# Nanobody against an Eubacteriales GGDEF domain-containing protein

Target, a GGDEF domain-containing protein from Eubacteriales: MYSAIFIDIDDFRNFNNDYGHFVGDEDLINVSKAIINGVRKNDRVYRYGWEEIVIILKGCNKEEAFIVAEKIRNNVSSIDNSILHKMSISLGVSAYPVDGGNVEEIIQACDEALLYAKNKGKNKTVVFNKNLN

Starting nanobody: QVKLEESGGGLVQAGGSLRLSCAASGSTSSLSNMGWFRQAPGKEREFVADIRLLLGRTYYADSVKGRFTIYRDNYKNTVYLQMNSLKPEDTAVYYCNAIDKETWLPYWGQGTQVTVSS

Backbone model:
């Protein structure tokens, strides 16, 4: 049993001027630190693109994963970046085996939950279920 | 380690088309994405297009949407950038890029020149 969290940085392109390397690097570093501070030593954190991060929480159910995801979301929202802007992330949560039979299906499920979070205003965590749409 | 090799650049007239290829070799199973950046003389490197390898989602810079298409060949570890309706403003060195999902380190190719004549 494990859970997955799929994270996307809200409005990342607005902050980084089409992935420019001189401004956006500080924002990505700060968000990365906030994410790492919200997970346990044995949790696995993968970068899935310039602004997408996937976390694997071994031995966590969906309810425990939601608590971890909300801790991470609050850590990111608490970054004091008074020079530039306030940061936020959107998160999707899924769990094996309840939401899929393999890791690819679990990542697809949490991606669907993430898209729902983004469409419903961003800066929130959504737990996958088959009735989301 | 991962090595990225670009090909397909060249000189083309405005309105024409080119297809760039980027072949990845080495320990490619850890890559999360492959994509393209470009750098024109005197300008900073800018994002062009990207494909996420697990779920296949694609992303484009606003300046190329509708003209450029990124796609992959899963069997060859190769990503293509089809560039249509080329403009002189597309003249740049195009760099293939990928990110290691575990180390978070980016990989870059050596670049391929695209020149669009008016």
């Amino acid at each position: 049993m494990y859970s997955a969290i799929f994270i996307d940085i809200d409005d990342f392109r607005n902050f980084n001027n089409d992935y420019g390397h001189f401004v956006g690097d500080e924002d990505l570093i700060n968000v990365s630190k906030a994410i790492i501070n919200g997970v346990r030593k044995n949790d696995r954190v993968y970068r899935y693109g310039w602004e997408e991060i996937v976390i694997i929480l071994k031995g966590c159910n969906k309810e425990e994963a939601f608590i971890v995801a909300e801790k991470i979301r609050n850590n990111v929202s608490s970054i004091d970046n008074s020079i530039l802007h306030k940061m936020s992330i959107s998160l999707g949560v899924s769990a094996y085996p309840v939401d899929g039979g393999n890791v690819e299906e679990i990542i697809q499920a949490c991606d669907e939950a993430l898209l729902y979070a983004k469409n419903k205003g961003k800066n929130k965590t959504v737990v996958f279920n088959k009735n989301l749409n | 380690q991962v090595k990225l090799e670009e090909s397909g650049g060249g000189l083309v007239q405005a309105g024409g088309s080119l297809r760039l290829s980027c072949a990845a070799s080495g320990s490619t199973s850890s890559l999360s994405n492959m994509g393209w950046f470009r750098q024109a003389p005197g300008k900073e490197r800018e994002f062009v297009a990207d494909i996420r390898l697990l779920l296949g989602r694609t992303y484009y810079a606003d300046s190329v949407k509708g003209r450029f298409t990124i796609y992959r060949d899963n069997y060859k570890n190769t990503v293509y950038l089809q560039m249509n309706s080329l403009k002189p403003e597309d003249t740049a060195v195009y760099y293939c890029n990928a990110i290691d999902k575990e180390t978070w380190l980016p990989y870059w190719g050596q670049g391929t020149q695209v020149t669009v004549s008016s």

Every structure and every binding outcome on this page was computed by structure prediction; none was measured in the lab.

## Trial 1: L55→I + I99→L

The trial paired two mutations, L55→I in CDR2 and I99→L in CDR3 (residues are numbered straight along each chain). The pair ranked higher than the starting design and became the current lead. Binder L55 had packed against Q108 and D111 on a target helix; I55 kept both and added the target's I107. Binder I99 had touched the target's R47, G49 and W50, while L99 kept G49 and W50 but let go of R47. Elsewhere, binder N33 gained contact with the target's G49, and binder P106 with its W50. Both swaps exchange one greasy side chain for another of the same size, so the predicted gain probably reflects a better fit. The trial cannot say which mutation mattered more.

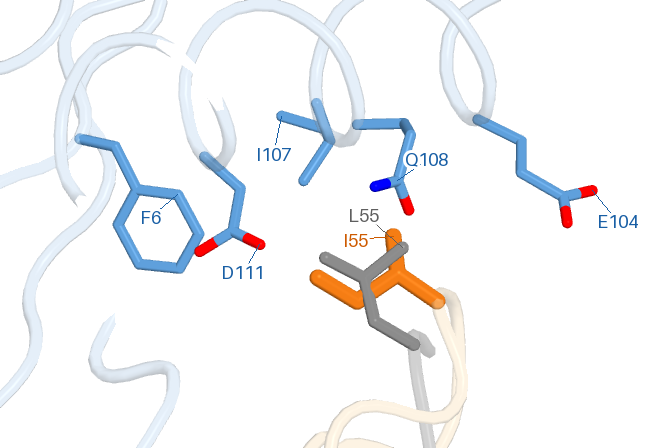
L55→I in close-up, with the old side chain in gray, the new one in orange and the target's F6, E104, I107, Q108 and D111 in blue. Only one of the repeated predictions is pictured each time, with dashes for its possible hydrogen bonds; a bond that most other predictions lack is treated as absent in the text.

## Trial 2: L99→V + P106→L

Two CDR3 mutations, L99→V and P106→L, were tried together on the current lead, and the result ranked far lower. The lead was kept. Binder L99 had rested on the target's G49 and W50; V99 lost both and touched R47 instead. L106 still reached W50, as P106 had. Two contacts were lost elsewhere: binder R52 with the target's G49, and binder W104 with its L28. Valine is shorter than leucine, which may be why it no longer reached W50, but the share of each mutation in the predicted loss is unknown.

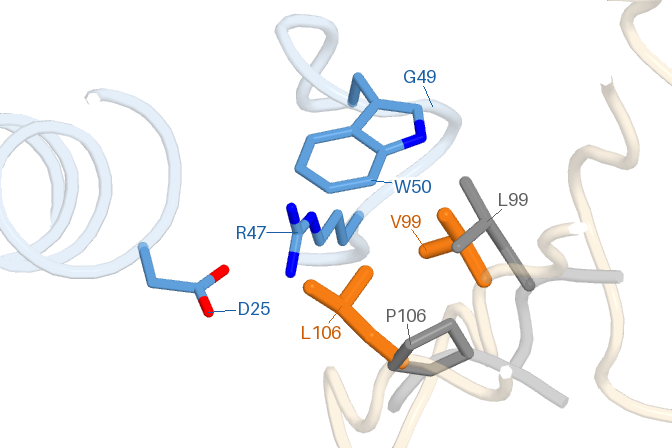
L99→V and P106→L in close-up, with the target's D25, R47, G49 and W50.

## Trial 3: L99→P

This single mutation, L99→P in CDR3, is predicted to diminish binding greatly, and the lead did not change. In the lead, L99 lay against the target's G49 and W50. With P99 the model could not settle on a trustworthy placement of the binder, so there are no new contacts to compare. Proline stiffens the backbone, and that may have disturbed the loop that holds this contact.

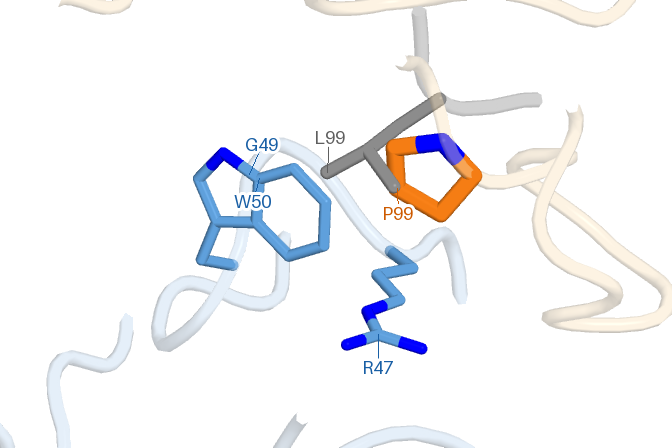
L99→P in close-up, with the target's R47, G49 and W50.

## Trial 4: R52→Y

R52→Y, a CDR2 mutation, ranked lower than the current lead, though the drop was not among the large ones, and it was not carried forward. Binder R52 had packed on the target's Y48 and G49 and formed a salt bridge with its E52. Y52 stayed on Y48 and picked up F6, but lost G49 and the salt bridge. The likely reason is charge: tyrosine adds aromatic surface but cannot pair with the acidic E52.

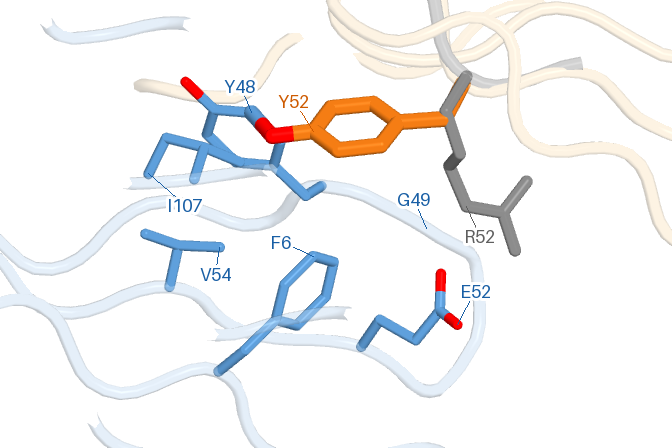
R52→Y in close-up, with the target's F6, Y48, G49, E52, V54 and I107.

## Trial 5: L99→F + D100→Y

Neighboring CDR3 residues changed together here, L99→F and D100→Y. The pair ranked far lower, leaving the lead in place. Binder L99 had covered the target's G49 and W50, whereas D100 had made only marginal contact with its R47. The predicted complex became too uncertain to show what F99 or Y100 would touch. Two bulky aromatic rings may be too much for this spot, although the trial does not separate them.

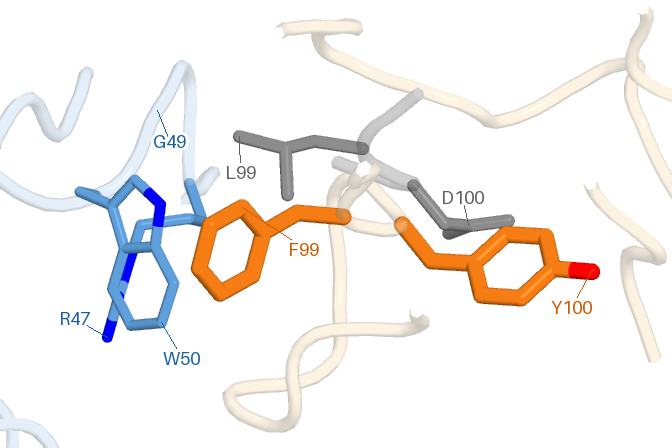
L99→F and D100→Y in close-up, with the target's R47, G49 and W50.

## Trial 6: S32→R + L99→N

One mutation fell in CDR1, S32→R, and the other in CDR3, L99→N. Together they are predicted to diminish binding by a large margin, so the current lead stood. The side chain of binder S32 had hydrogen-bonded to the backbone of the target's R47 while packing on Y48; L99 had packed on G49 and W50. No dependable interface was predicted for the variant. R32 would bring a long positive side chain close to the target's own R47, a plausible source of repulsion, but N99 also gave up a greasy contact, and the two effects cannot be told apart.

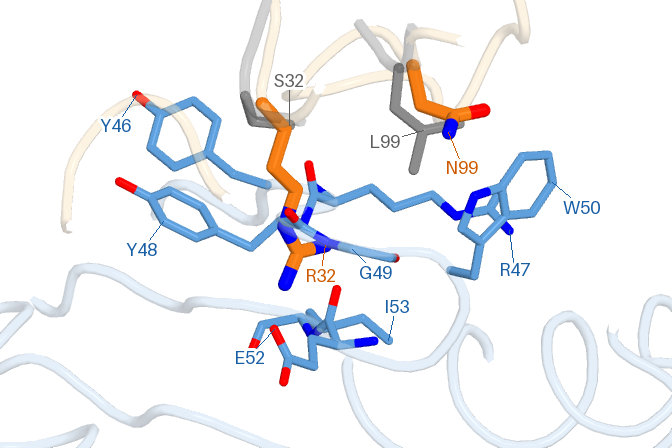
S32→R and L99→N, with the variant laid onto the earlier design's pose, near the target's Y46, R47, Y48, G49, W50, E52 and I53.

## Trial 7: L54→R

L54→R, in CDR2, ranked far lower than the lead and was dropped. Binder L54 had nestled against the target's Y48, E104 and I107. Once it was arginine, the model lost confidence in where the binder sits. Arginine could in principle pair with the acidic E104, yet the prediction gave no sign of a benefit. The simplest inference is that this partly greasy site prefers a nonpolar side chain to a long charged one.

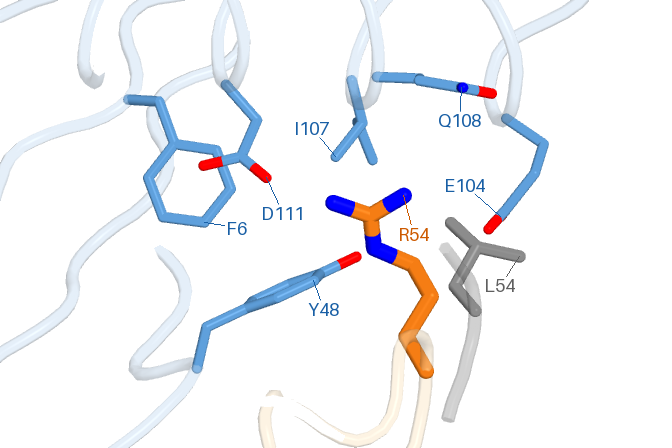
L54→R in close-up, with the target's F6, Y48, E104, I107, Q108 and D111.

## Trial 8: D50→R + R57→K

Both mutations, D50→R and R57→K, were in CDR2. The combination ranked far lower, and the lead remained the same. Binder D50 had only grazed the target's W50, but R57 had packed on D111 and L115 and formed a salt bridge with D111. The variant gave no reliable pose. R57→K keeps the positive charge, while D50→R reverses one, so the charge reversal is the more drastic change on paper. Neither was tested alone, and the cause stays open.

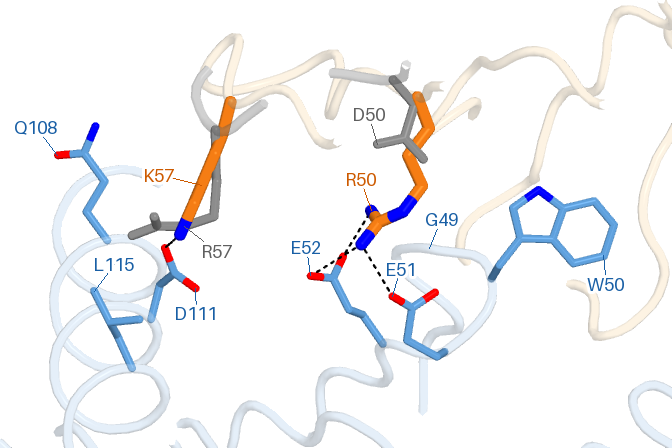
D50→R and R57→K in close-up, with the target's G49, W50, E51, E52, Q108, D111 and L115.

## Trial 9: I55→D + D100→N

This trial joined I55→D in CDR2 to D100→N in CDR3, and it is predicted to diminish binding strongly. The lead carried on unchanged. Binder I55 had packed on the target's I107, Q108 and D111; D100 had little more than brushed R47. The prediction no longer held a convincing interface. An aspartate at 55 would place a negative charge near the target's D111, so repulsion is a reasonable suspicion, though the part played by N100 was not isolated.

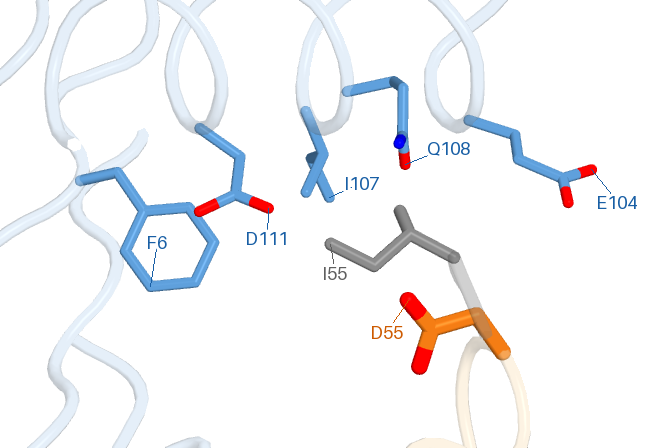
I55→D and D100→N in close-up, with the target's F6, E104, I107, Q108 and D111.

## Trial 10: R52→K

R52→K, a single CDR2 mutation, is predicted to boost binding, and it became the current lead. Binder R52 had packed on the target's Y48 and G49 and bridged to E52. K52 kept Y48 and the salt bridge, and now also packed on E52, while losing G49. Nearby, the side chain of binder N33 gained a hydrogen bond to the backbone of the target's Y48, and binder Y59 lost its hydrogen bond to E52. Lysine keeps the positive charge that suits E52, but why it should outrank arginine is less certain; the new N33 bond may contribute.

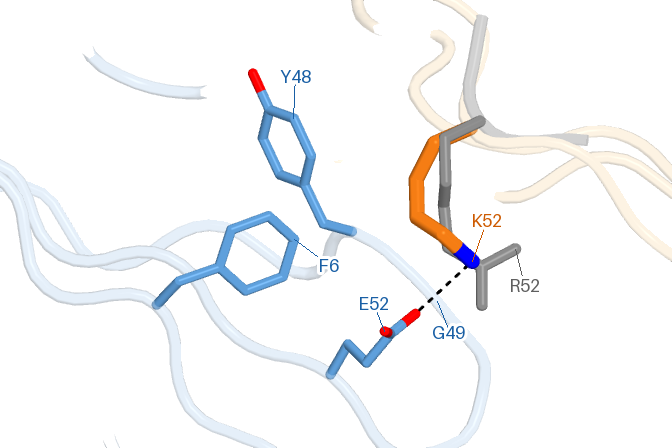
R52→K in close-up, with the target's F6, Y48, G49 and E52.

## Trial 11: K52→F + Y59→A

Two CDR2 positions changed, K52→F and Y59→A, and the variant ranked far lower. It was not carried forward. Binder K52 had held the salt bridge with the target's E52 and packed on Y48, while Y59 lay against R13. No firm placement survived. Phenylalanine has no charge to offer E52, and alanine removes most of the Y59 side chain, so both losses may count.

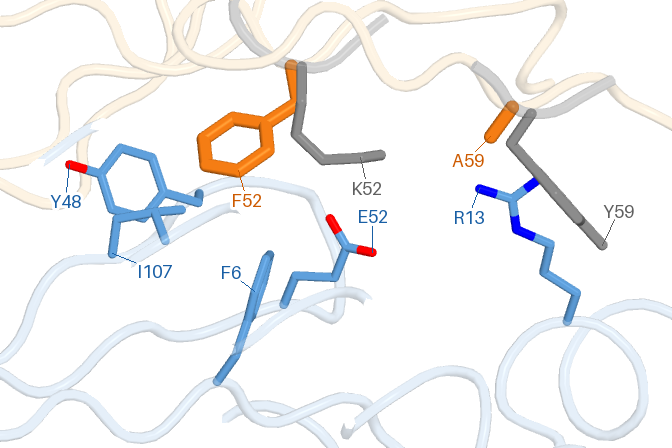
K52→F and Y59→A in close-up, with the target's F6, R13, Y48, E52 and I107.

## Trial 12: L99→Y + K101→I

With L99→Y and K101→I, both in CDR3, the design ranked far lower, and the lead held. Binder L99 had packed on the target's G49 and W50. K101 had packed on Y46 and Y48, and its backbone had paired with that of R47. The variant's pose was too doubtful to read. Tyrosine is larger and more polar than leucine, which may not suit the site, but K101→I could equally have done the harm.

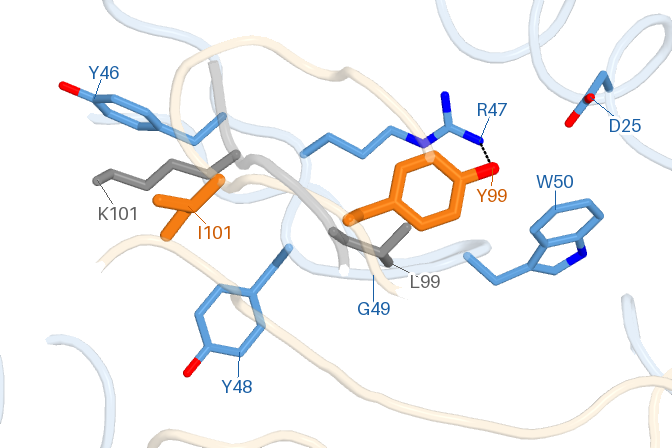
L99→Y and K101→I in close-up, with the target's D25, Y46, R47, Y48, G49 and W50.

## Trial 13: K52→S

K52→S, in CDR2, is predicted to diminish binding greatly, and the lead stayed put. Binder K52 had packed on the target's Y48 and E52 and formed a salt bridge with E52. With serine there, the model found no pose worth trusting. Serine is short and uncharged, so it cannot replace that salt bridge, the likeliest reason for the fall.

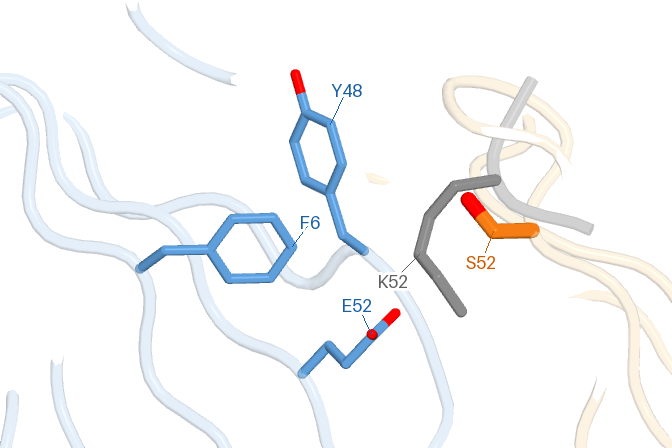
K52→S in close-up, with the target's F6, Y48 and E52.

## Trial 14: S32→E + L99→Y

S32→E in CDR1 came together with L99→Y in CDR3. The pair ranked far lower than the current lead, which was retained. Again the residues at stake were binder S32, bonded to the backbone of the target's R47 and resting on Y48, and binder L99, on G49 and W50. The interface could not be predicted with confidence. Glutamate is bulkier than serine and charged, a poor stand-in on size alone, but the effect of Y99 is mixed in.

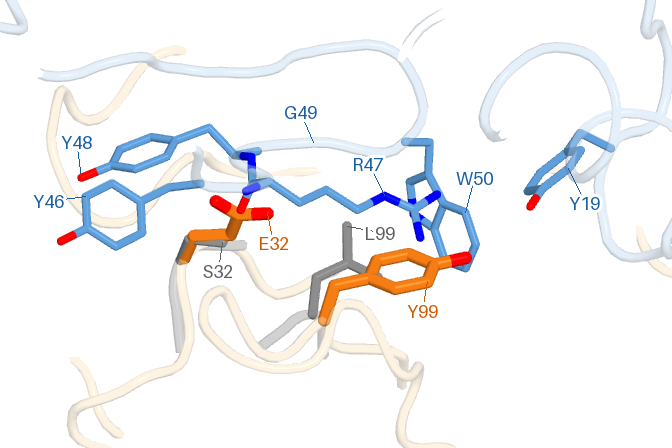
S32→E and L99→Y, with the variant laid onto the earlier design's pose, near the target's Y19, Y46, R47, Y48, G49 and W50.

## Trial 15: S32→Y + L99→W

Here S32→Y in CDR1 was combined with L99→W in CDR3, and the design ranked far lower, so nothing was carried forward. Both mutations put a large aromatic ring where a smaller side chain had met the target: S32 at R47 and Y48, L99 at G49 and W50. The model offered no solid pose. Crowding is a fair guess, at either position or both.

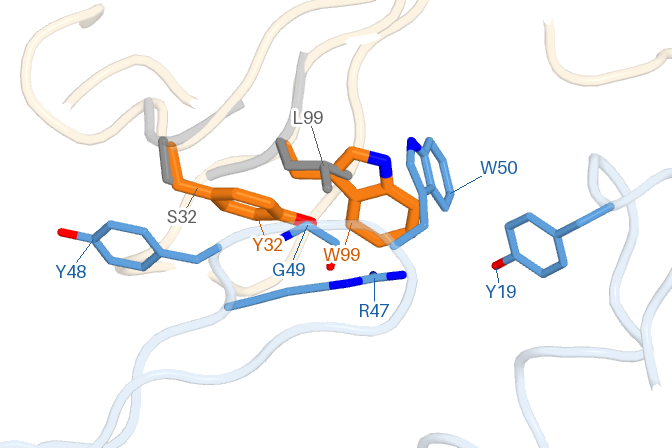
S32→Y and L99→W, with the variant laid onto the earlier design's pose, near the target's Y19, R47, Y48, G49 and W50.

## Trial 16: S32→T

S32→T, alone in CDR1, ranked far lower, and the lead was kept. T32 still hydrogen-bonded to the backbone of the target's R47 and still packed on Y48. The one recorded loss was next door, where binder N33 gave up its hydrogen bond to the backbone of the target's Y48. Threonine's extra methyl group may have shifted the loop slightly, but the contacts hardly account for so large a predicted drop.

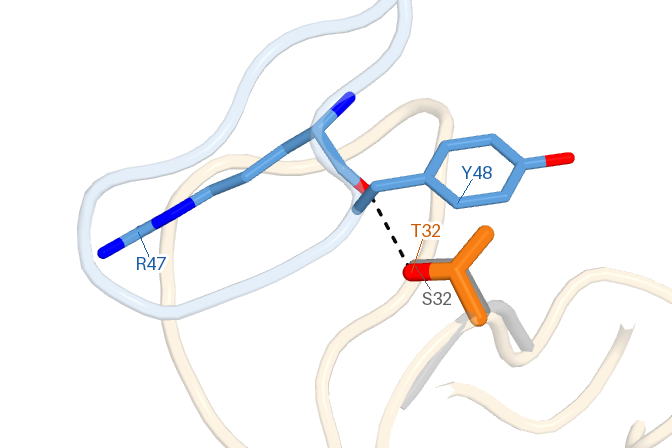
S32→T in close-up, with the target's R47 and Y48.

## Final design: L55→I + I99→L + R52→K

The best design is the lead from trial 10, which carries three mutations and ranked far higher than the starting nanobody. Its interface was predicted with confidence.

Final nanobody: QVKLEESGGGLVQAGGSLRLSCAASGSTSSLSNMGWFRQAPGKEREFVADIKLLIGRTYYADSVKGRFTIYRDNYKNTVYLQMNSLKPEDTAVYYCNALDKETWLPYWGQGTQVTVSS

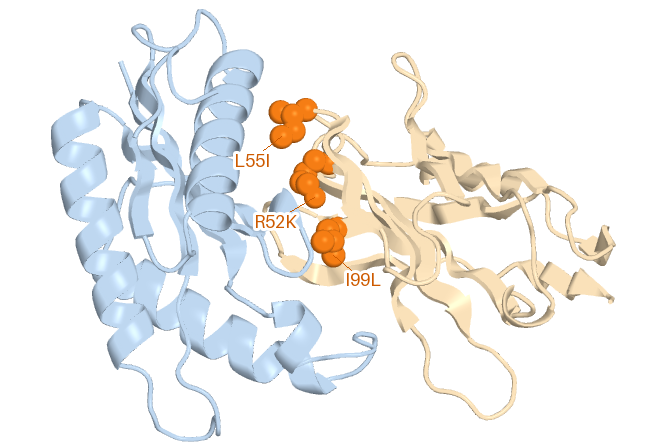
The whole final complex, target in pale blue and binder in pale orange, with the side chains that differ from the start as orange spheres.

## What this target wants from a binder

The predictions favor a positive side chain at binder position 52, facing the target's E52. Lysine ranked above arginine; tyrosine and serine, tested alone, ranked lower, and phenylalanine failed in company with Y59→A.

Positions 54 and 55 meet the target helix containing E104, I107, Q108 and D111, and nonpolar side chains look best there. Arginine at 54 was strongly disfavored by itself. Aspartate at 55 also did badly, though alongside another mutation. R57 forms salt bridges with the target's E52 and D111 in the final design and seems worth keeping, but its role was never isolated.

Position 99, against G49 and W50, favors leucine. Proline failed alone; valine, asparagine and the aromatic residues failed only in pairs, so the case against them is weaker. At position 32, serine is best left alone: even threonine ranked far lower, for reasons the contacts leave mostly unexplained.

Other contacts were never tested by mutation. Binder W104 packs broadly around the target's V45 to R47 strand, and binder F37, N97 and W108 gather around its W50. Keeping them is the cautious choice, not a proven need.